# Mutating a nanobody against a bacterial plasmid stabilization system protein

The target was a bacterial plasmid stabilization system protein.

Target sequence: MLNLTFHPDLSQEIKSSYDWYQLQAKGLGDDFIKELEPAFKTILALPRTWPKFGANHHRFLLSRFPFSVIYQVHSDNLYVIAIMHNSKNPGYWLKRG

Starting nanobody, numbered sequentially along the chain: EVQLVESGGGLVRAGGSLRLSCAASLRPLEFRLSTMGWFRQDPGKEREFVAAIIVLADTTSYPDSVKGRFTISKDNARNAVYLQMNNLKPEDTAVYYCAVSLGISASEESFKYWGQGTQVTVSS

The two are predicted to dock like this:
Amino acid sequence: MLNLTFHPDLSQEIKSSYDWYQLQAKGLGDDFIKELEPAFKTILALPRTWPKFGANHHRFLLSRFPFSVIYQVHSDNLYVIAIMHNSKNPGYWLKRG
Amino acid sequence: EVQLVESGGGLVRAGGSLRLSCAASLRPLEFRLSTMGWFRQDPGKEREFVAAIIVLADTTSYPDSVKGRFTISKDNARNAVYLQMNNLKPEDTAVYYCAVSLGISASEESFKYWGQGTQVTVSS
């Protein structure tokens, strides 16, 4: 089973998106967070199935929220690079991986 | 300040089971974005990693010494984690500490907040 690891900037990325959704509607940020756990489990179950995004990355689209999990697959490690809003330019995370 | 309250320690015979609990004084989002861990220490020895859970991903890790016998789990509603310890051996005797890292990176050095510990004693 691949080890799941995260870039250290992800905690602040997630918090920023959570706070924005909570300002839009009570509980909406909670719904955003709740979608992330099953997304990681789905990716871990089938790590190479999801579309490539650039040369060395994969992109898993969330179903309810316009965000993507950007990750790399290494021989024994699944490394989550970003949880990116789909409208953002990917350049901000290219240095992470 | 983050407070961690452990409970569930005690005396048990070899082969027995115990369940440790740790409640964290975190806001719900802080708990979701944390990594929780259990460590143990005998007097005069270095602390030993026992279990960790990345709360956001529900992913767990264990050293070989406890893998298959110990299970860490979480309760998002209570901001709590548990350590189920099965098939206990005298070598598991130690003070067990709950610890938290306020981030989803799980290096041992990132665990900055620690409980006071709970004694587990496994008799022959």
């Amino acid at each position: 089973m691949l080890n799941l690891t995260f870039h250290p900037d992800l905690s602040q990325e997630i918090k920023s998106s959570y706070d924005w959704y909570q300002l839009q509607a009570k509980g909406l940020g909670d719904d955003f967070i709740k979608e992330l756990e099953p997304a990681f489990k789905t990716i871990l179950a089938l790590p190479r199935t999801w579309p490539k995004f650039g040369a060395n990355h994969h992109r898993f689209l969330l179903s309810r929220f316009p965000f993507s999990v950007i990750y790399q697959v290494h021989s024994d490690n699944l490394y989550v690079i970003a949880i990116m809003h789909n409208s953002k330019n990917p350049g901000y995370w290219l240095k992470r991986g | 300040e983050v407070q961690l309250v452990e409970s569930g320690g005690g005396l048990v015979r070899a082969g027995g089971s115990l369940r440790l609990s740790c409640a964290a004084s975190l806001r719900p989002l802080e708990f979701r974005l944390s990594t929780m861990g259990w460590f143990r220490q005998d007097p005069g020895k270095e602390r030993e990693f026992v279990a960790a859970i990345i709360v956001l991903a529900d992913t767990t890790s264990y050293p070989d010494s406890v893998k298959g016998r110990f299970t860490i789990s979480k309760d998002n509603a209570r901001n709590a984690v548990y350590l189920q310890m099965n098939n206990l051996k005298p070598e598991d005797t130690a003070v067990y500490y709950c610890a938290v890292s306020l981030g989803i990176s799980a290096s041992e050095e990132s665990f900055k907040y620690w409980g006071q510990g709970t004694q587990v004693t496994v008799s022959s």

All structures and binding effects described here were computed, and none was tested by experiment.

## Design 1: I54S and A57L

With I54S and A57L in CDR2, the design ranked far worse than the starting nanobody, which remained the template for further mutations. Binder I54 had rested against target F6, and A57 against target F40. The mutant could not be placed reliably, so the cause was uncertain: serine may have supplied too little nonpolar surface, or leucine too much bulk.

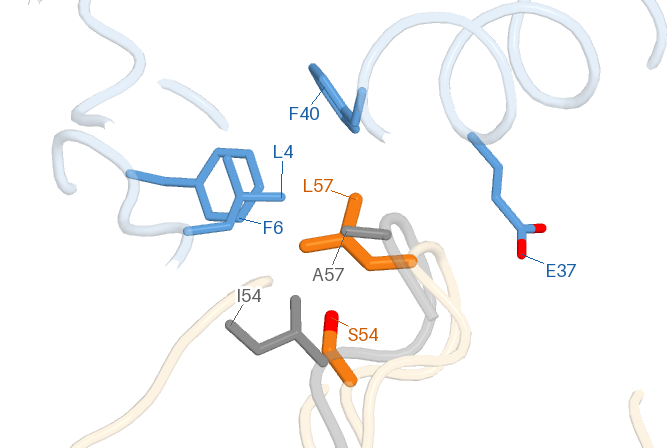
I54S and A57L near target L4, F6, E37 and F40, with old side chains in gray, new ones in orange and target residues in blue. Each close-up shows one of several predicted models, with close polar atoms joined by dashes; some don't hold up in repeat predictions, and the text doesn't count them.

## Design 2: L33G and L56Y

Combining L33G in CDR1 with L56Y in CDR2 made predicted affinity fall steeply. In the template, binder L33 met target I14, while L56 lay against target L36 and F40. Glycine removed one hydrophobic side chain and tyrosine enlarged the other. Either could have spoiled the fit, but no dependable binding arrangement emerged.

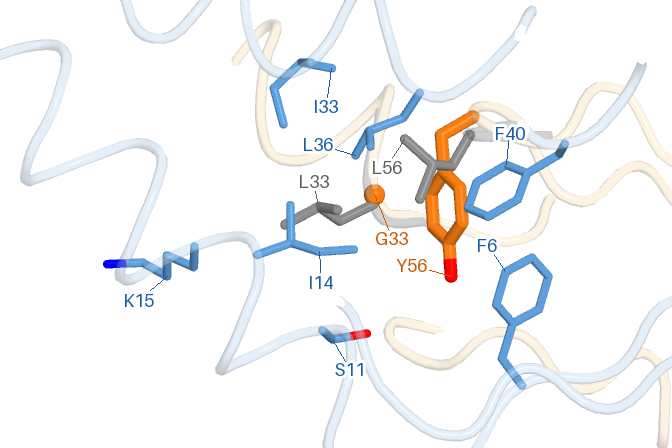
L33G and L56Y overlaid on the template's pose, near target I14, L36 and F40.

## Design 3: R32K and G103A

The pair R32K in CDR1 and G103A in CDR3 was predicted to boost binding. Lysine kept arginine's positive charge and its contact with target I33. G103 had grazed target S11, whereas A103 had no consistent partner.

New packing appeared elsewhere, with binder I54 meeting target L4, I104 meeting target S11 and S105 meeting target T5. Alanine restricts a backbone more than glycine does and may have steadied CDR3, although neither mutation was tested alone. This design became the template.

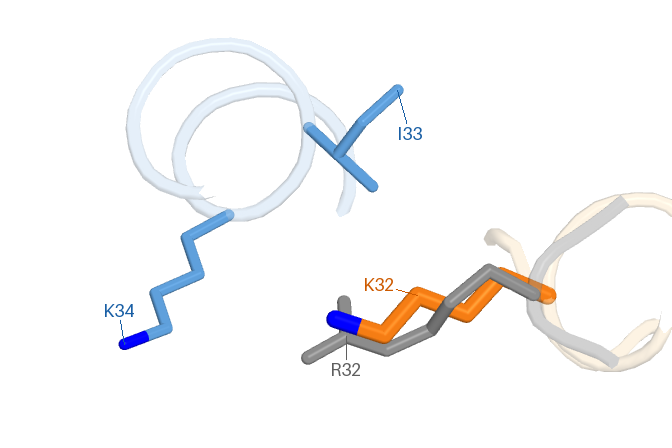
R32K beside target I33 and K34.

## Design 4: A57V and I104R

After A57V in CDR2 and I104R in CDR3, the modelled interaction became much weaker. Binder A57 had touched target F40, and I104 had nestled among target F6, L10 and S11. No trustworthy pose was found. A charged arginine plausibly suited that largely nonpolar patch poorly, though the branched valine could also have interfered.

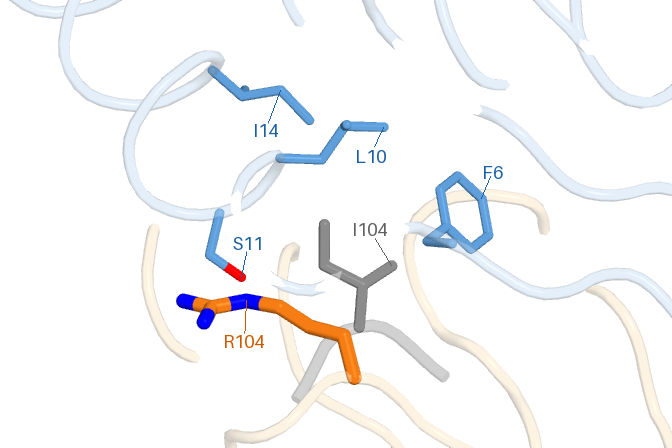
I104R overlaid on the template's pose, with target F6, L10, S11 and I14.

## Design 5: I54S and I104L

The design carrying I54S and I104L ranked far worse than the template. Leucine preserved the CDR3 contacts with target F6, L10 and S11. In CDR2, however, S54 lost isoleucine's contact with target L4 and only brushed F6, while binder A57 shifted from target F40 to L4 and F6. This pattern suggested that the small, polar serine was the more damaging mutation.

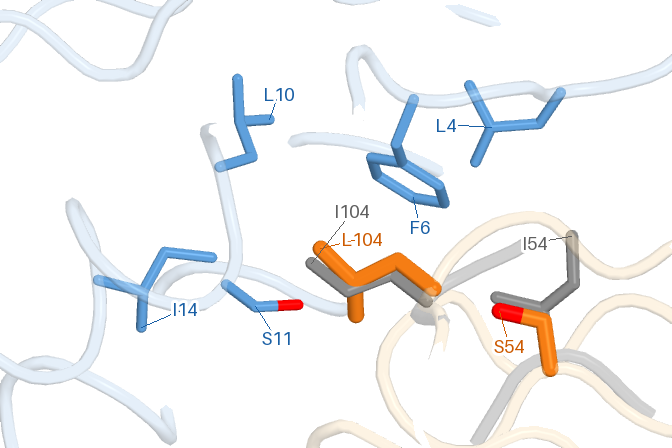
I54S and I104L among target L4, F6, L10, S11 and I14.

## Design 6: L29I

On its own, L29I in CDR1 was predicted to diminish binding. Both isomers contacted target K15, Y18 and I33, but the surroundings changed. Binder R27 approached the like-charged target K15, I54 left target L4, and S105 lost its packing on target T5 and its hydrogen bond to the F6 backbone. These changes apparently outweighed a new contact between binder L33 and target K15 and a backbone hydrogen bond from I104 to target S11.

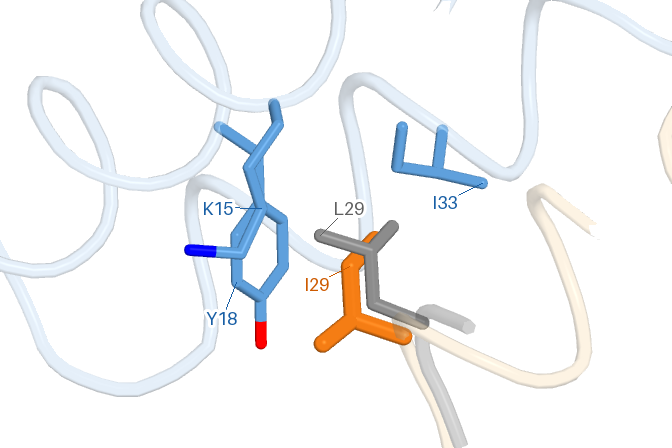
L29I beside target K15, Y18 and I33.

## Design 7: L102F and S105A

The CDR3 mutations L102F and S105A brought a large fall in predicted affinity. F102 formed a backbone hydrogen bond to target S11, which leucine had scarcely reached. A105, lacking serine's hydroxyl, kept neither the hydrogen bond to the target F6 backbone nor the contact with T5. That loss offered a likely explanation, although a cost from phenylalanine could not be excluded.

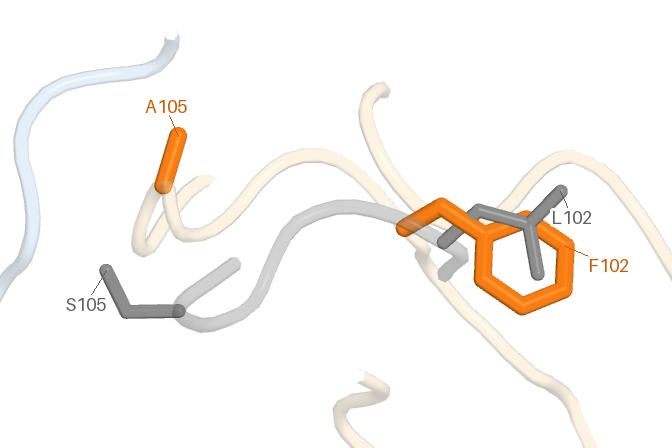
L102F and S105A, with the template overlaid on the new pose and no target residue near enough to draw.

## Design 8: S105I

With S105I alone, the modelled interaction grew far weaker. Isoleucine only skimmed target F6, without serine's hydrogen bond or contact with T5. Binder I54 also parted from target L4, and I104 from target L10. A bulky nonpolar group seemed a poor replacement for a small polar one beside the backbone of this target strand.

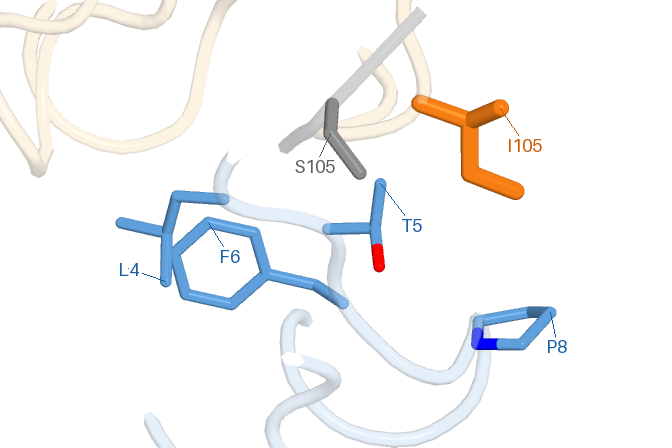
S105I beside target L4, T5, F6 and P8.

## Design 9: L29R

The CDR1 mutation L29R was predicted to diminish binding greatly. Arginine retained contact with target Y18 but gave up K15 and I33, and contacts shifted in CDR2 and CDR3 as well. Leucine had probably fitted the nonpolar parts of these helical residues better than a long side chain bearing the same charge as target K15.

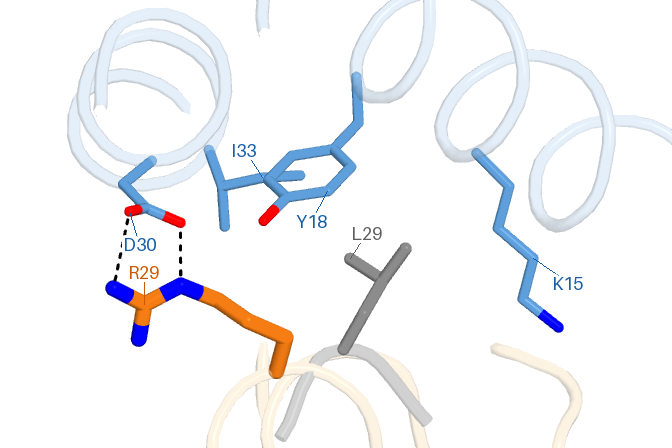
L29R with target K15, Y18, D30 and I33.

## Design 10: L29M and L56W

Introducing L29M and L56W produced a design that ranked far worse. Binder L29 had lain against target K15, Y18 and I33, and L56 among target F6, L36 and F40. Both replacements were hydrophobic, yet the complex could not be modelled with confidence. Tryptophan may have been too large, but its effect was not separated from that of methionine.

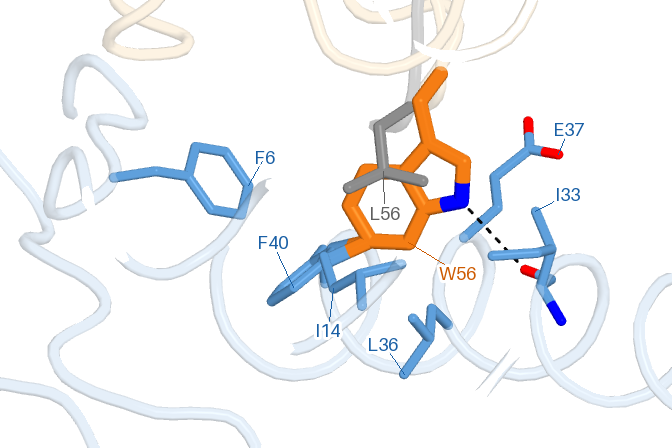
L56W among target F6, I14, I33, L36, E37 and F40.

## Design 11: S105D

With S105D in CDR3, predicted affinity fell. Aspartate contacted target T5 and F6 and kept a hydrogen bond to the F6 backbone, although binder I54 lost target L4. The retained bond may explain why aspartate cost less than isoleucine had. The remaining penalty perhaps arose from partly shielding a charge from water.

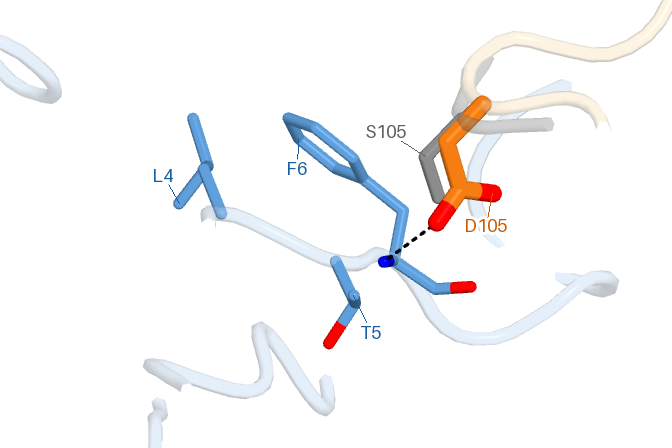
S105D beside target L4, T5 and F6.

## Design 12: L29P

The mutation L29P left the modelled interaction much weaker. Proline reached target K15 and Y18 but not I33. Despite some new contacts elsewhere, binder A57 lost its packing against target F40, as did D58 against target K41. Proline's short ring constrains the backbone and may have altered how CDR1, and with it the whole nanobody, sat on the target.

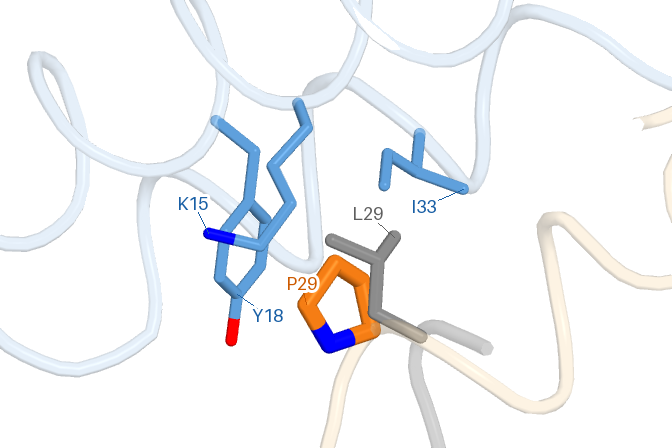
L29P beside target K15, Y18 and I33.

## Design 13: T59F

With T59F in CDR2, predicted affinity rose. Threonine had made only glancing contact with target L4 and L44. Phenylalanine packed against both and extended to target M1 and N3. Its broad ring appeared to cover underused surface between the target's N-terminal segment and the helix bearing L44. This design became the template, carrying R32K and G103A forward with T59F.

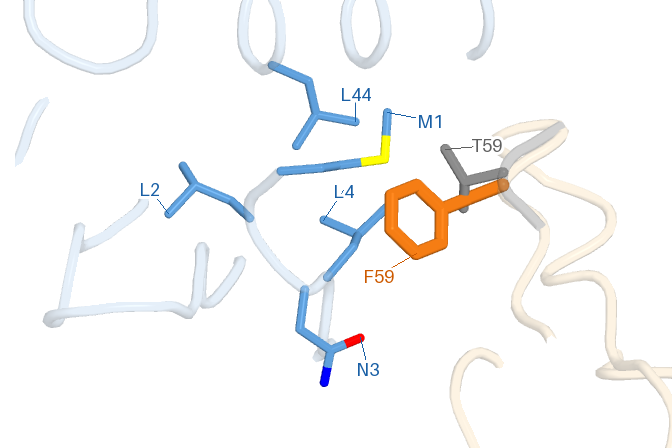
T59F among target M1, L2, N3, L4 and L44.

## Design 14: F59P

The F59P design ranked far worse than the new template. Proline kept target L4 but relinquished M1, N3 and L44. Binder K32 gained contact with target I33 and a salt bridge to E37, evidently too little to compensate. The result supported the value of the aromatic ring, though proline may also have distorted the backbone.

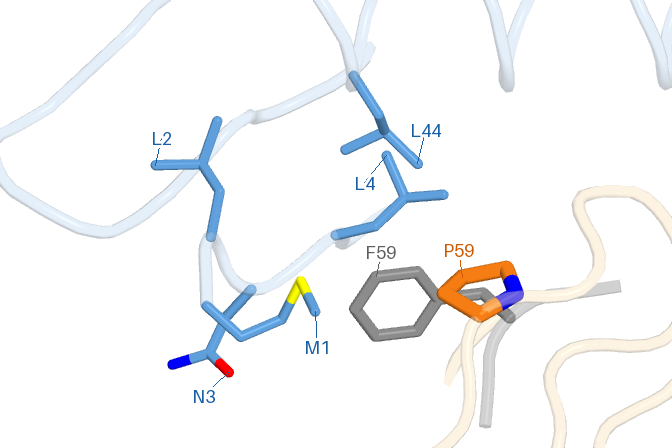
F59P among target M1, L2, N3, L4 and L44.

## Design 15: L33P

In CDR1, L33P was predicted to diminish binding severely. Leucine had provided a hydrophobic contact with target I14, and the mutant had no reliable placement. This single mutation showed that binder position 33 was sensitive, without distinguishing lost packing from a change in loop shape.

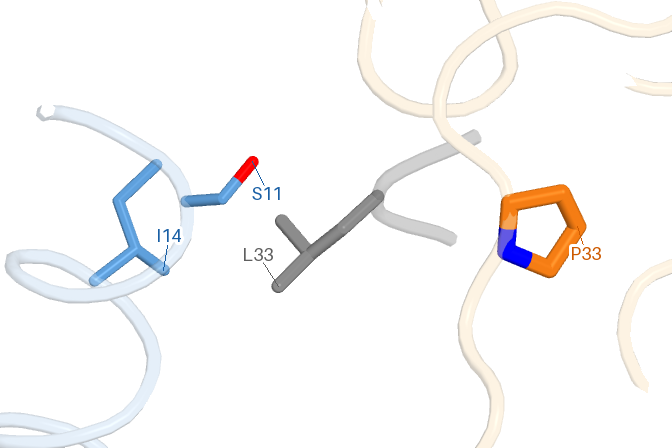
L33P overlaid on the template's pose, near target S11 and I14.

## Design 16: L29I and I104L

Together, L29I and I104L left predicted affinity essentially unchanged. Binder I29 still met target K15, Y18 and I33, and L104 still met target F6, L10 and S11, although other binder residues lost some packing along the target strand. L29I alone had ranked worse on an earlier template, and the contacts did not clearly explain the difference. Neither mutation was carried forward.

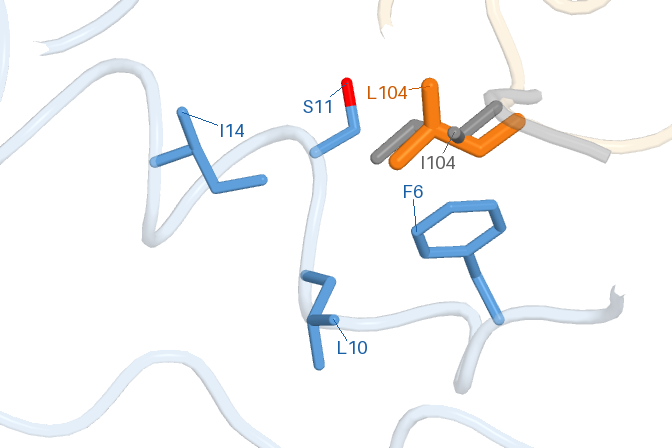
I104L among target F6, L10, S11 and I14.

## Design 17: L33Y and F59W

With L33Y and F59W, the modelled interaction weakened sharply. Both mutations enlarged side chains already engaged, binder L33 with target I14 and F59 with target M1, N3, L4 and L44. Crowding at either site was plausible, but the pose was too uncertain to tell.

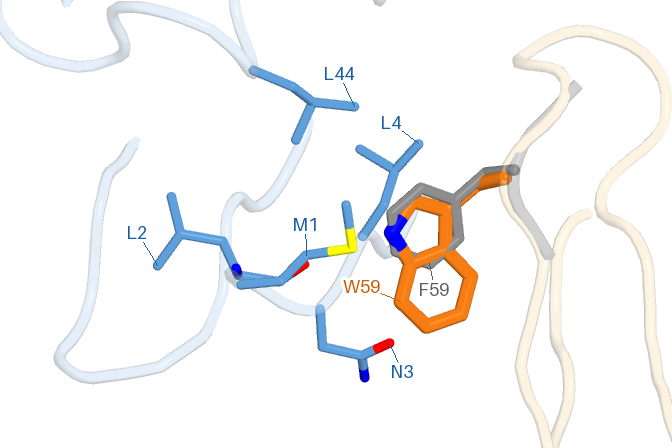
F59W overlaid on the template's pose, with target M1, L2, N3, L4 and L44.

## Design 18: L56G

The single CDR2 mutation L56G caused a steep fall in predicted affinity. Leucine had bridged F6 on the target strand and L36 and F40 on a target helix, and without it no convincing complex emerged. Glycine probably left this hydrophobic site unfilled and may also have loosened the loop.

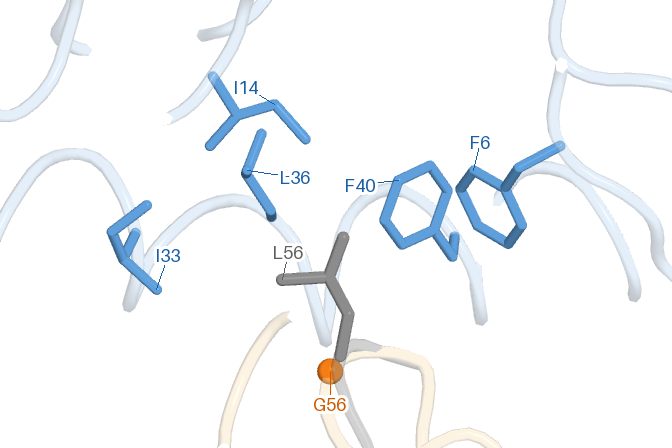
L56G overlaid on the template's pose, near target F6, L36 and F40.

## Design 19: L56K and D58R

The CDR2 combination of L56K and D58R ranked far worse and yielded no credible pose. Lysine put a charge at a position that had faced hydrophobic target residues. Binder D58 had lain near the like-charged target E37 while forming a salt bridge with K41, so arginine might have exchanged one repulsion for another. Neither mutation could be blamed alone.

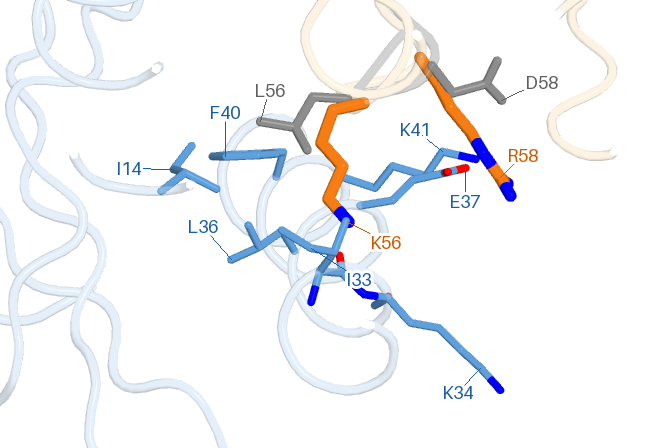
L56K and D58R overlaid on the template's pose, near target L36, E37, F40 and K41.

## The final design: R32K, T59F and G103A

Design 13 was the best overall. It ranked far better than the starting nanobody, and its interface was predicted with confidence.

Final sequence: EVQLVESGGGLVRAGGSLRLSCAASLRPLEFKLSTMGWFRQDPGKEREFVAAIIVLADFTSYPDSVKGRFTISKDNARNAVYLQMNNLKPEDTAVYYCAVSLAISASEESFKYWGQGTQVTVSS

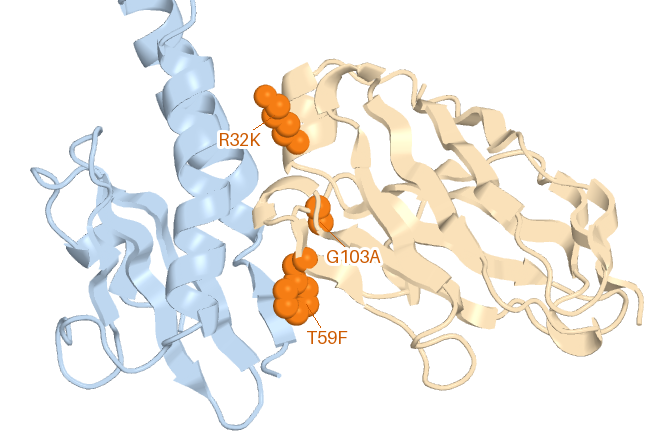
The final complex, with the target in pale blue, the binder in pale orange and the side chains from R32K, T59F and G103A as orange spheres.

## What the predictions favored

The predictions favored well-fitted hydrophobic side chains from all three CDRs. Binder L29 lay against target K15, Y18 and I33; L33 against target I14; I54 against target L4 and F6; L56 against target F6, L36 and F40; and I104 against target F6, L10 and S11, where leucine also appeared acceptable. Phenylalanine at binder position 59, reaching the target's N-terminus and L44, was the only gain traced to a single mutation. K32 and A103 were favored as a pair.

Among the polar contacts, serine was preferred at binder position 105, where it hydrogen-bonded to the target F6 backbone. The final model also retained salt bridges from binder D58 to target K41 and from framework K74 to target E37, along with the small A57 against target F40, though none of these was tested separately.

The predictions argued against proline at binder positions 29, 33 and 59, arginine at 29, glycine at 56, and isoleucine or aspartate at 105. Less certainly, because the evidence came from paired mutations, they disfavored serine at 54, larger side chains at 57, bulky aromatics at 33 and 56, and positive charges at 56 and 104.